Mutating a nanobody against a Salmonella beta strand repeat protein

The target was the autotransporter-associated beta strand repeat-containing protein of Salmonella enterica.

Target sequence: HGTFTVDADSTFTVTSELDETTANSNWNGSKLTKQGDGTLILSNTGNDYGDTVIDGGILAAKDAASLGTGDVTIAENATLALSQGTLDNNVTGGGQIVKSGSDELIVTGDNNYSGGTTISGGTLTADHADSLGSGDIDNSG

Starting nanobody, numbered sequentially along the chain: QVQLVESGGGLVQVGGSLRLSCVVSGSVFGVIVIGWYRQAPGKRREMVADILGALSPDYAGSVKGRFTISRDNAKKTSYLQMNNVKPEDTGVYYCRLISLNSYWGQGTQVTVSS

Folding the sequences together gives this model.
């Protein structure tokens, strides 16, 4: 497990590849947990960890490939923010997804998140009927 | 209560430059996206440029290389520098801030004349 706690008004950017590492007690590569009201940015598209849990604040990745390969859980009042790539993870929880930027984001997973989807720019393409969860969709951007 | 106030709009000649500003008043936590949008007569409002978190800006293809978005967090202000403007750039320009809520400015008119 690895937990990243980012305090309100702070941003932390991880540029290094996140994968299973040696028996280092700080990170075992299987699950990323984001806590705190601040912003965690993942910028390496080579990341290869398992599940993602967003307990608070914002987890941002320009490209969805920067997420791990497992399920994504977004807590109520937390946000997953993406701009491009293919989100093939299964996304659940009470939080929201924000799609920004001028590029295409393709959503292919079986998703059941309830906090809604905001499309503020570019194109969001849903691969099948259940790809955008149960929340409101705001495409007024 | 949060307010976004645009300024800097007006008349500009083809090929000229104009700088738009957007000042945020009030307390906003958890800012996800700051952006500029425009609406030409008879068309939908479209994204011009935005910034996701602390990442590098994104631009609509029609303005890339001509417009630059920037921000000054200390002044709670975002800017859109519009260079080499074209008749197609005419419209009402809106700033937007996305957190848990989405906030819009009231818009500022930009008119490009020959």

All structures and binding changes here came from a model's predictions for each variant, not from measurements.

In the first trial, the Leu52Arg+Asp58Thr variant was predicted to interact far more weakly with the target. In the binder's CDR2 loop, Leu52 had rested against the target's Ala60 and Ala81, while Asp58 had formed a salt bridge with target Lys62. The variant could not be placed reliably. Adding a positive charge near that lysine while removing its partner may have been costly.

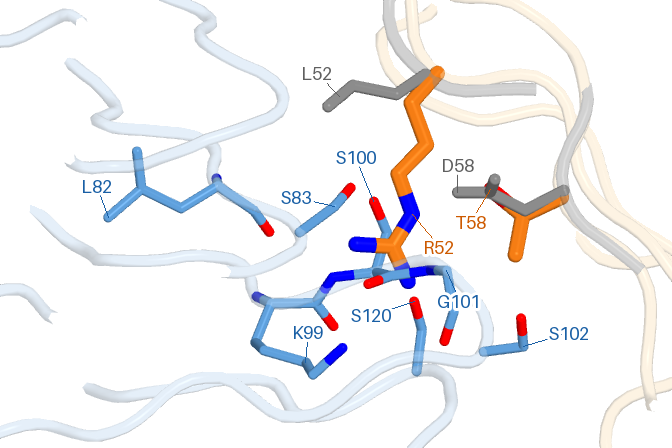
Leu52Arg+Asp58Thr laid onto the earlier pose, with old side chains gray, new ones orange and target residues, including Ser83, Ser100 and Gly101, blue. Only one of the repeated predictions is pictured each time, with dashes for its possible hydrogen bonds; the text counts only contacts that most of the models share.

Relative to the incumbent, still the starting design, Ile32Leu+Arg96His seemed to strongly disfavor the modelled complex. Ile32 in CDR1 had sat on a largely nonpolar target patch of Ile58, Thr79 and Val98, while Arg96 in CDR3 had only grazed the target. No dependable pose emerged, and neither mutation could be blamed alone.

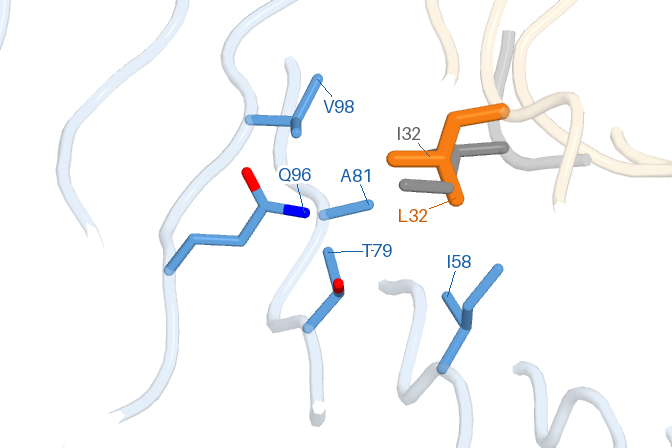
Ile32Leu beside target Ile58, Thr79 and Val98.

When Ile32Gln+Ser56Trp was applied, predicted binding fell sharply, again without a reliable pose. Glutamine brought a polar amide to the position facing that patch, and bulky tryptophan replaced a serine that had hydrogen-bonded to target Lys62. Either could have hurt.

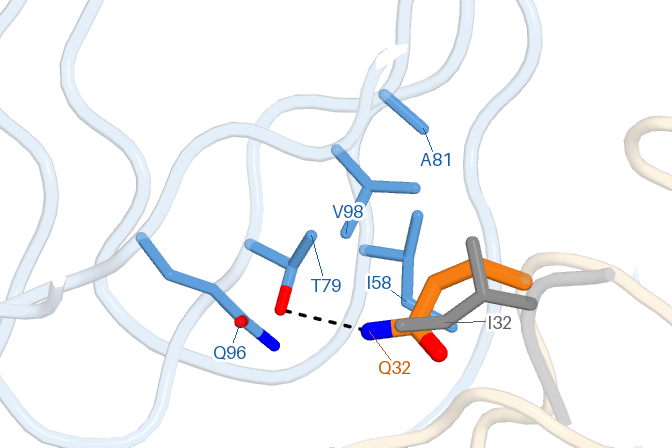
Ile32Gln beside target Ile58, Thr79 and Val98.

Ile32Lys on its own greatly weakened predicted binding. Its pose was also uncertain, but this time position 32 was isolated. Burying a charge against target Ile58 and Val98 was probably too expensive.

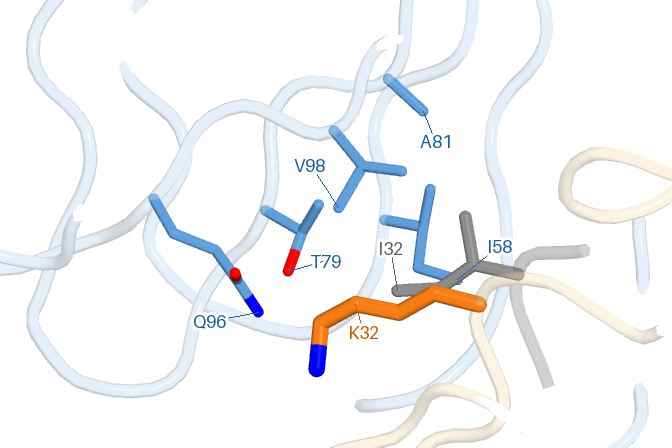
Ile32Lys beside target Ile58, Thr79 and Val98.

In the Ile32Val+Ala54Thr variant, the modelled interaction was strengthened, making it the new incumbent. Valine, one carbon smaller than isoleucine, kept the contacts with target Ile58, Thr79 and Val98. Binder Thr54 settled against target Thr11, which alanine had only brushed, and the backbone of binder Ser99 gained a hydrogen bond to target Gln96. Either mutation, or both, may have improved the fit.

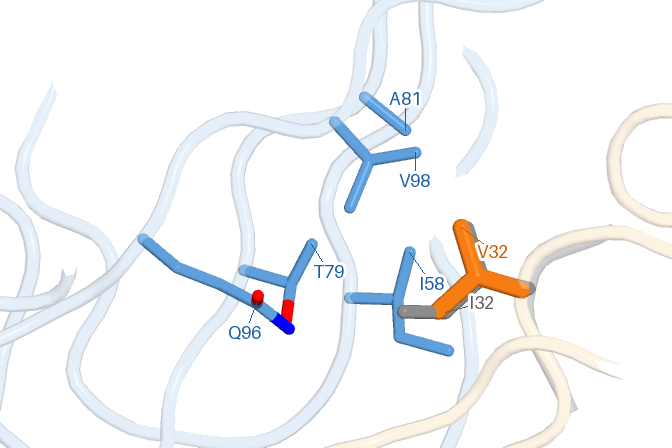
Ile32Val beside target Ile58, Thr79 and Val98.

Against this incumbent, Leu55Gln was predicted to disfavor complex formation. The CDR2 leucine had lain against target Ile41 and Lys62, whereas glutamine kept only the Ile41 contact. Lysine has a long hydrocarbon stem below its charge, which probably suited a nonpolar neighbor.

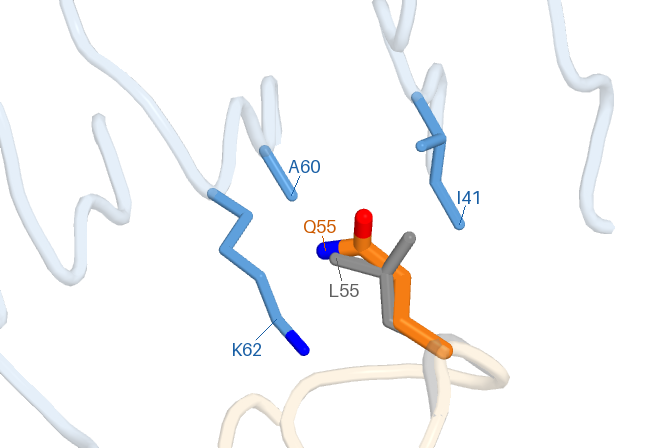
Leu55Gln with target Ile41, Ala60 and Lys62.

With Asn101Arg applied, computed binding stayed about flat, and the mutation was not kept. Neither residue at this CDR3 position made lasting contact with the target, which likely explained the indifference.

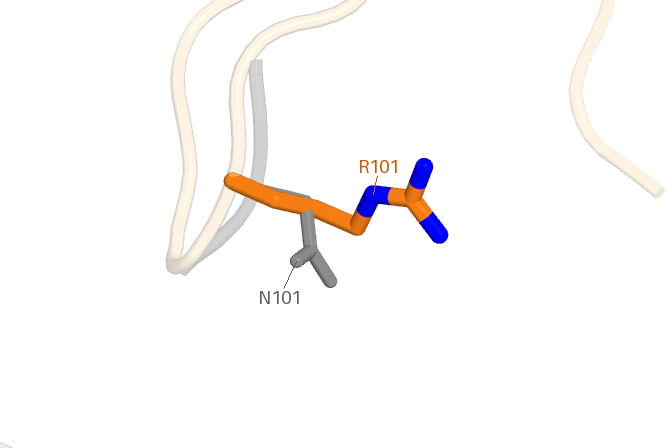
Asn101Arg, with no target residue near enough to draw.

Thr54Lys+Leu100Val greatly weakened predicted binding. Binder Lys54 still touched target Thr11, and binder Val100 still touched target Asn77. The losses appeared elsewhere: binder Val33 left target Ser100, and binder Leu52 left target Ala60. That suggested a shift in how the loops sat, with no way to tell which mutation caused it.

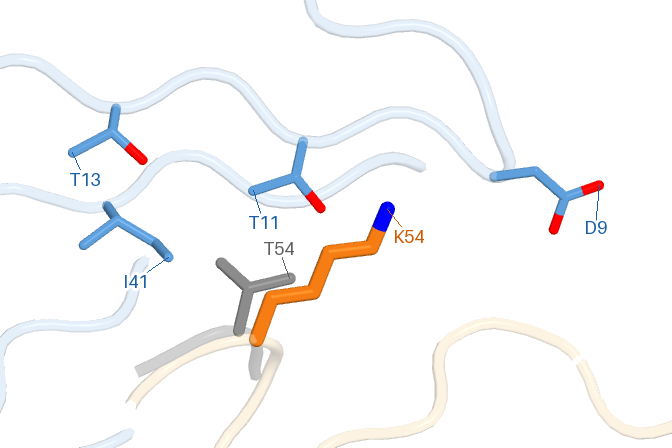
Thr54Lys near target Asp9, Thr11 and Ile41.

In the Arg96Asn variant, the computed interaction was much weaker. In the incumbent, the binder's Arg96 had come to form a salt bridge with target Asp138 and a hydrogen bond with target Ser140. Short, neutral asparagine made neither, suggesting that reach and charge mattered here. Binder Leu52 also lost target Ala60, and a new contact between binder Trp104 and target Ser140 did not compensate.

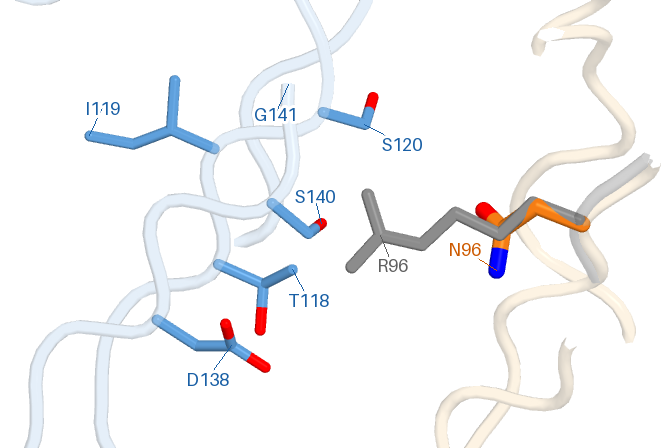
Arg96Asn near target Ser120, Asp138 and Ser140.

Compared with the incumbent, Val33Ser+Thr54Leu appeared to strongly disfavor the predicted complex. The smaller, polar serine gave up valine's contact with target Ser100, while leucine stayed on target Thr11. Binder Leu52 moved from target Ala60 to Ser100, and binder Arg96 lost its hydrogen bond to target Ser140. Gains elsewhere, including a hydrogen bond from binder Asp50 to target Ser120, were evidently not enough.

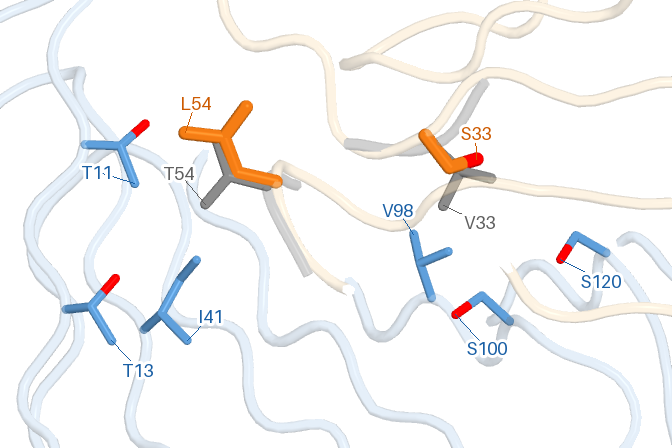
Val33Ser+Thr54Leu with target Thr11, Ile41 and Ser100.

When Gly30Ala+Ile98Val was applied, expected binding went down. Alanine leaned on target Ile58, which glycine had hardly reached, and the shortened side chain at binder position 98 still met the target's Val98. Binder Trp104 also picked up target Ser140. These contacts did not explain the decline.

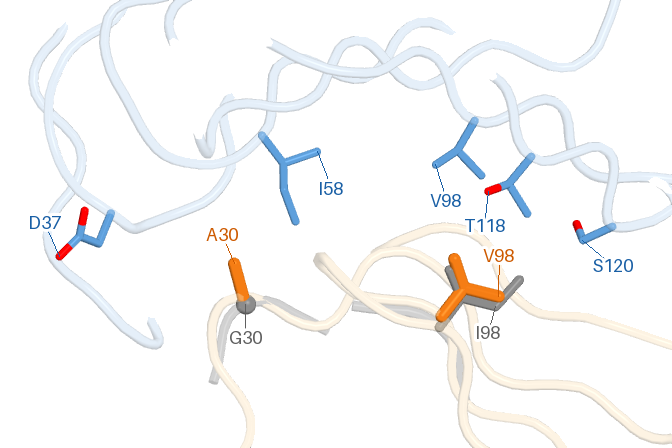
Gly30Ala+Ile98Val with target Ile58, Val98 and Thr118.

Gly30Asn+Ser56Pro strengthened predicted binding and was carried forward. Asparagine rested against target Ile58. Proline made no steady contact, but the serine it replaced had by then only skimmed target Lys62, and its ring may have stiffened CDR2. Binder Tyr37 and Asp50 gained hydrogen bonds to target Ser120, and Tyr37 also reached target Gly141, although binder Val33 lost target Ser100 and binder Arg96 lost its bond to target Ser140. The credit could not be divided between the mutations.

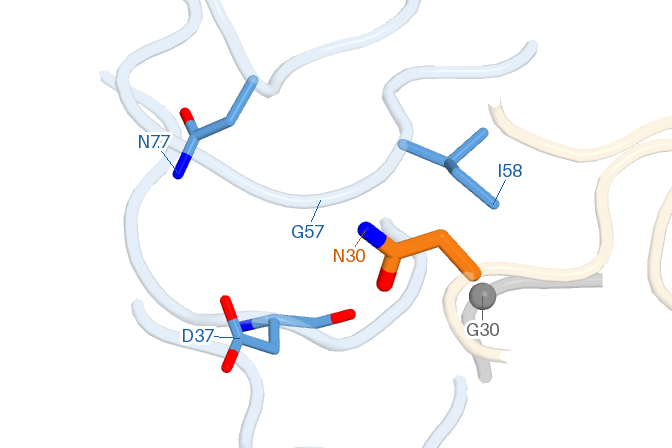
Gly30Asn near target Asp37, Ile58 and Asn77.

In the Asn30Lys+Asp50Asn variant, the modelled interaction was far weaker than the new incumbent's. Lysine left target Ile58 for target Asp37, hydrogen-bonding to its backbone. Binder Asn50 kept aspartate's bonds to target Gly101 and Ser120, though a neutral amide may make them less strongly. Binder Tyr37 also lost a hydrogen bond to Ser120, and binder Leu55 came off target Lys62. Pairing a lysine with an acidic neighbor was no guarantee of a gain.

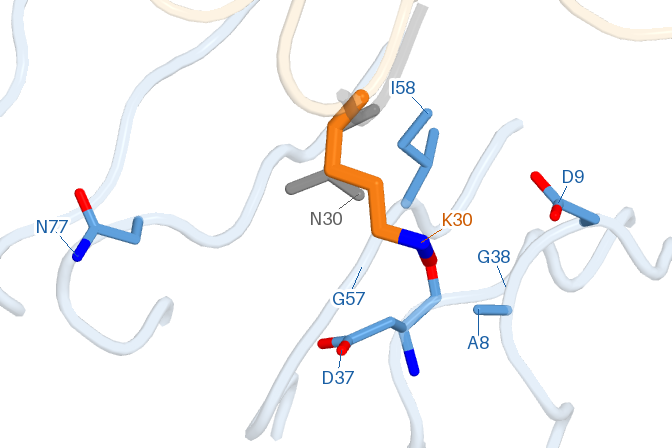
Asn30Lys near target Asp9, Asp37 and Ile58.

Relative to the incumbent, Val32Ile+Leu55Met was computed to disfavor complex formation. Isoleucine covered the same target patch as valine, and methionine added target Ala60 and Ala61 to leucine's partners. The broader contact did not account for the drop, though crowding at position 32 or methionine's flexibility might have contributed.

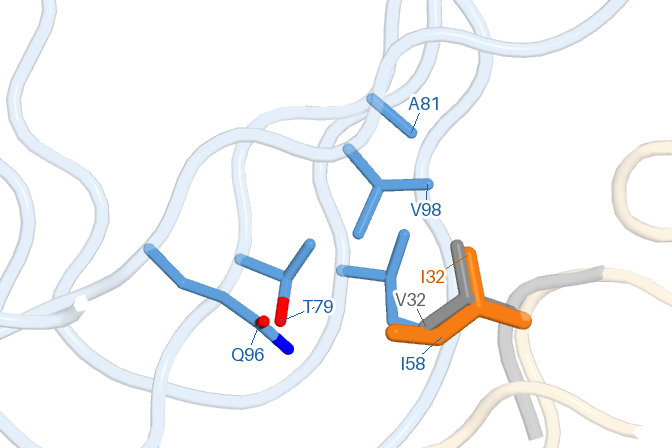
Val32Ile beside target Ile58, Thr79 and Val98.

With Gly53Val applied, predicted binding went up, and the variant became the incumbent. The CDR2 glycine had made no stable contact, whereas valine nestled against target Thr39, Ile41 and Ile58. Covering this largely nonpolar surface apparently outweighed the loss of binder Leu52's contact with target Ala81 and binder Thr54's with target Thr11. Here the gain belonged to a single mutation.

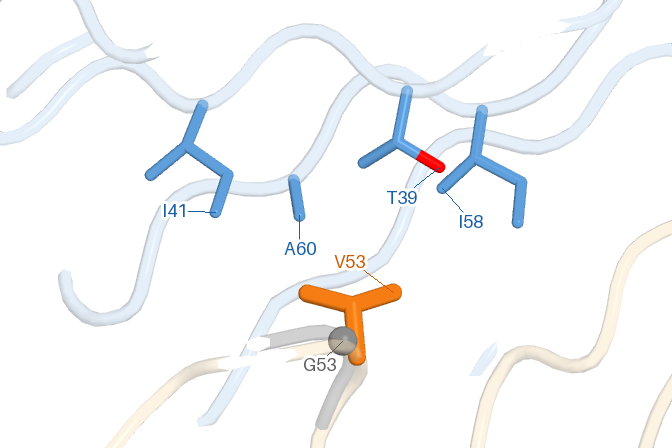
Gly53Val among target Thr39, Ile41, Ile58 and Ala60.

Thr54Ala+Leu100Phe left predicted binding about as it was and was not adopted. Binder position 54 now only brushed target Thr11 and Ile41, whether it held threonine or alanine. Phenylalanine kept leucine's contact with target Asn77 and extended to target Ala78 and Gln96, without a net benefit for the pair.

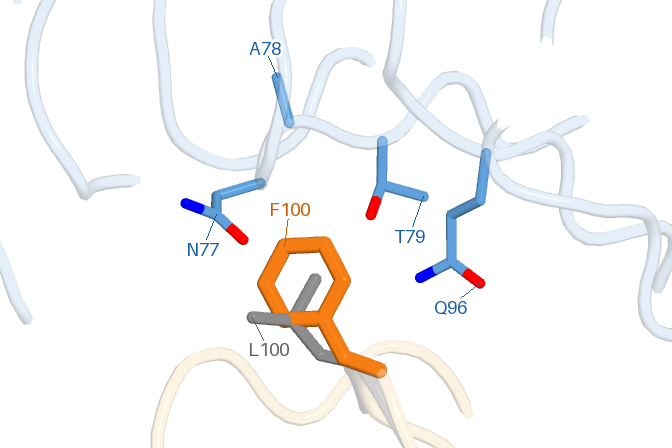
Leu100Phe near target Asn77, Ala78 and Gln96.

In the Leu52Tyr+Tyr59Phe variant, the predicted interaction was greatly weakened. Binder Leu52 had been making only glancing contacts, and the larger tyrosine pressed on target Ser100. Binder position 59 lost its backbone hydrogen bond to target Ser102. Since phenylalanine has the same backbone as tyrosine, that hinted at a displaced loop. Although binder Thr54 gained contacts, binder Tyr37 lost a hydrogen bond to target Ser120, and binder Met47 and Val53 parted from target Gly101 and Ile41, respectively.

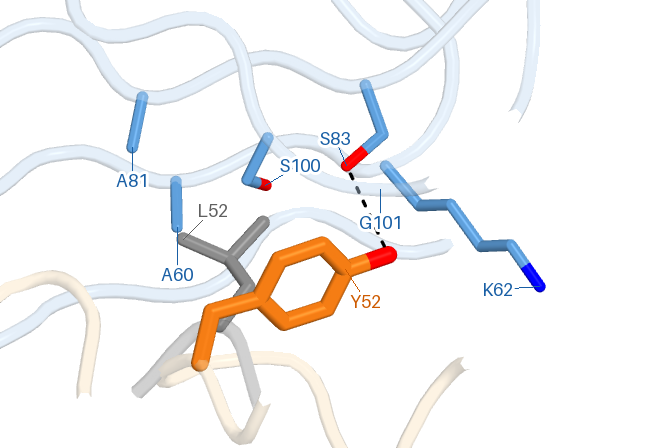
Leu52Tyr near target Ala60, Ala81 and Ser100.

The best design carried Gly30Asn+Ile32Val+Gly53Val+Ala54Thr+Ser56Pro. It was predicted to bind far better than the starting nanobody, with a confidently modelled interface.

Final sequence: QVQLVESGGGLVQVGGSLRLSCVVSGSVFNVVVIGWYRQAPGKRREMVADILVTLPPDYAGSVKGRFTISRDNAKKTSYLQMNNVKPEDTGVYYCRLISLNSYWGQGTQVTVSS

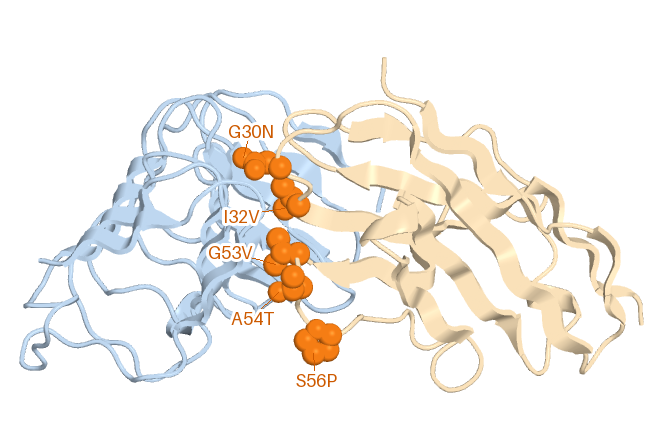
The final complex, with the target pale blue, the binder pale orange and side chains that differ from the start as orange spheres.

The predictions favored compact nonpolar side chains over the target's Ile41, Ile58, Thr79 and Val98: valine at binder positions 32 and 53, and leucine at 55. The binder's Asn30, Met47, Ile98, Leu100 and Trp104 extended the packing, although Asn30, like Val32, Thr54 and Pro56, was only ever favored as part of a pair. On the polar side, the predictions favored hydrogen bonds from binder Tyr37 and Asp50 to target Ser120, and from binder Asp50, Asp58 and the Tyr59 backbone to the target's Gly101–Ser102 loop. They also favored a long, positive Arg96 on the binder reaching target Asp138.

The clearest things to avoid in the binder were lysine at 32, polar glutamine at 55 and a short neutral residue at 96. Large replacements at 52 also fared badly, though only in combination with other mutations. The model did not reward extra contact for its own sake, but it did favor filling a vacant nonpolar spot while the polar network stayed intact.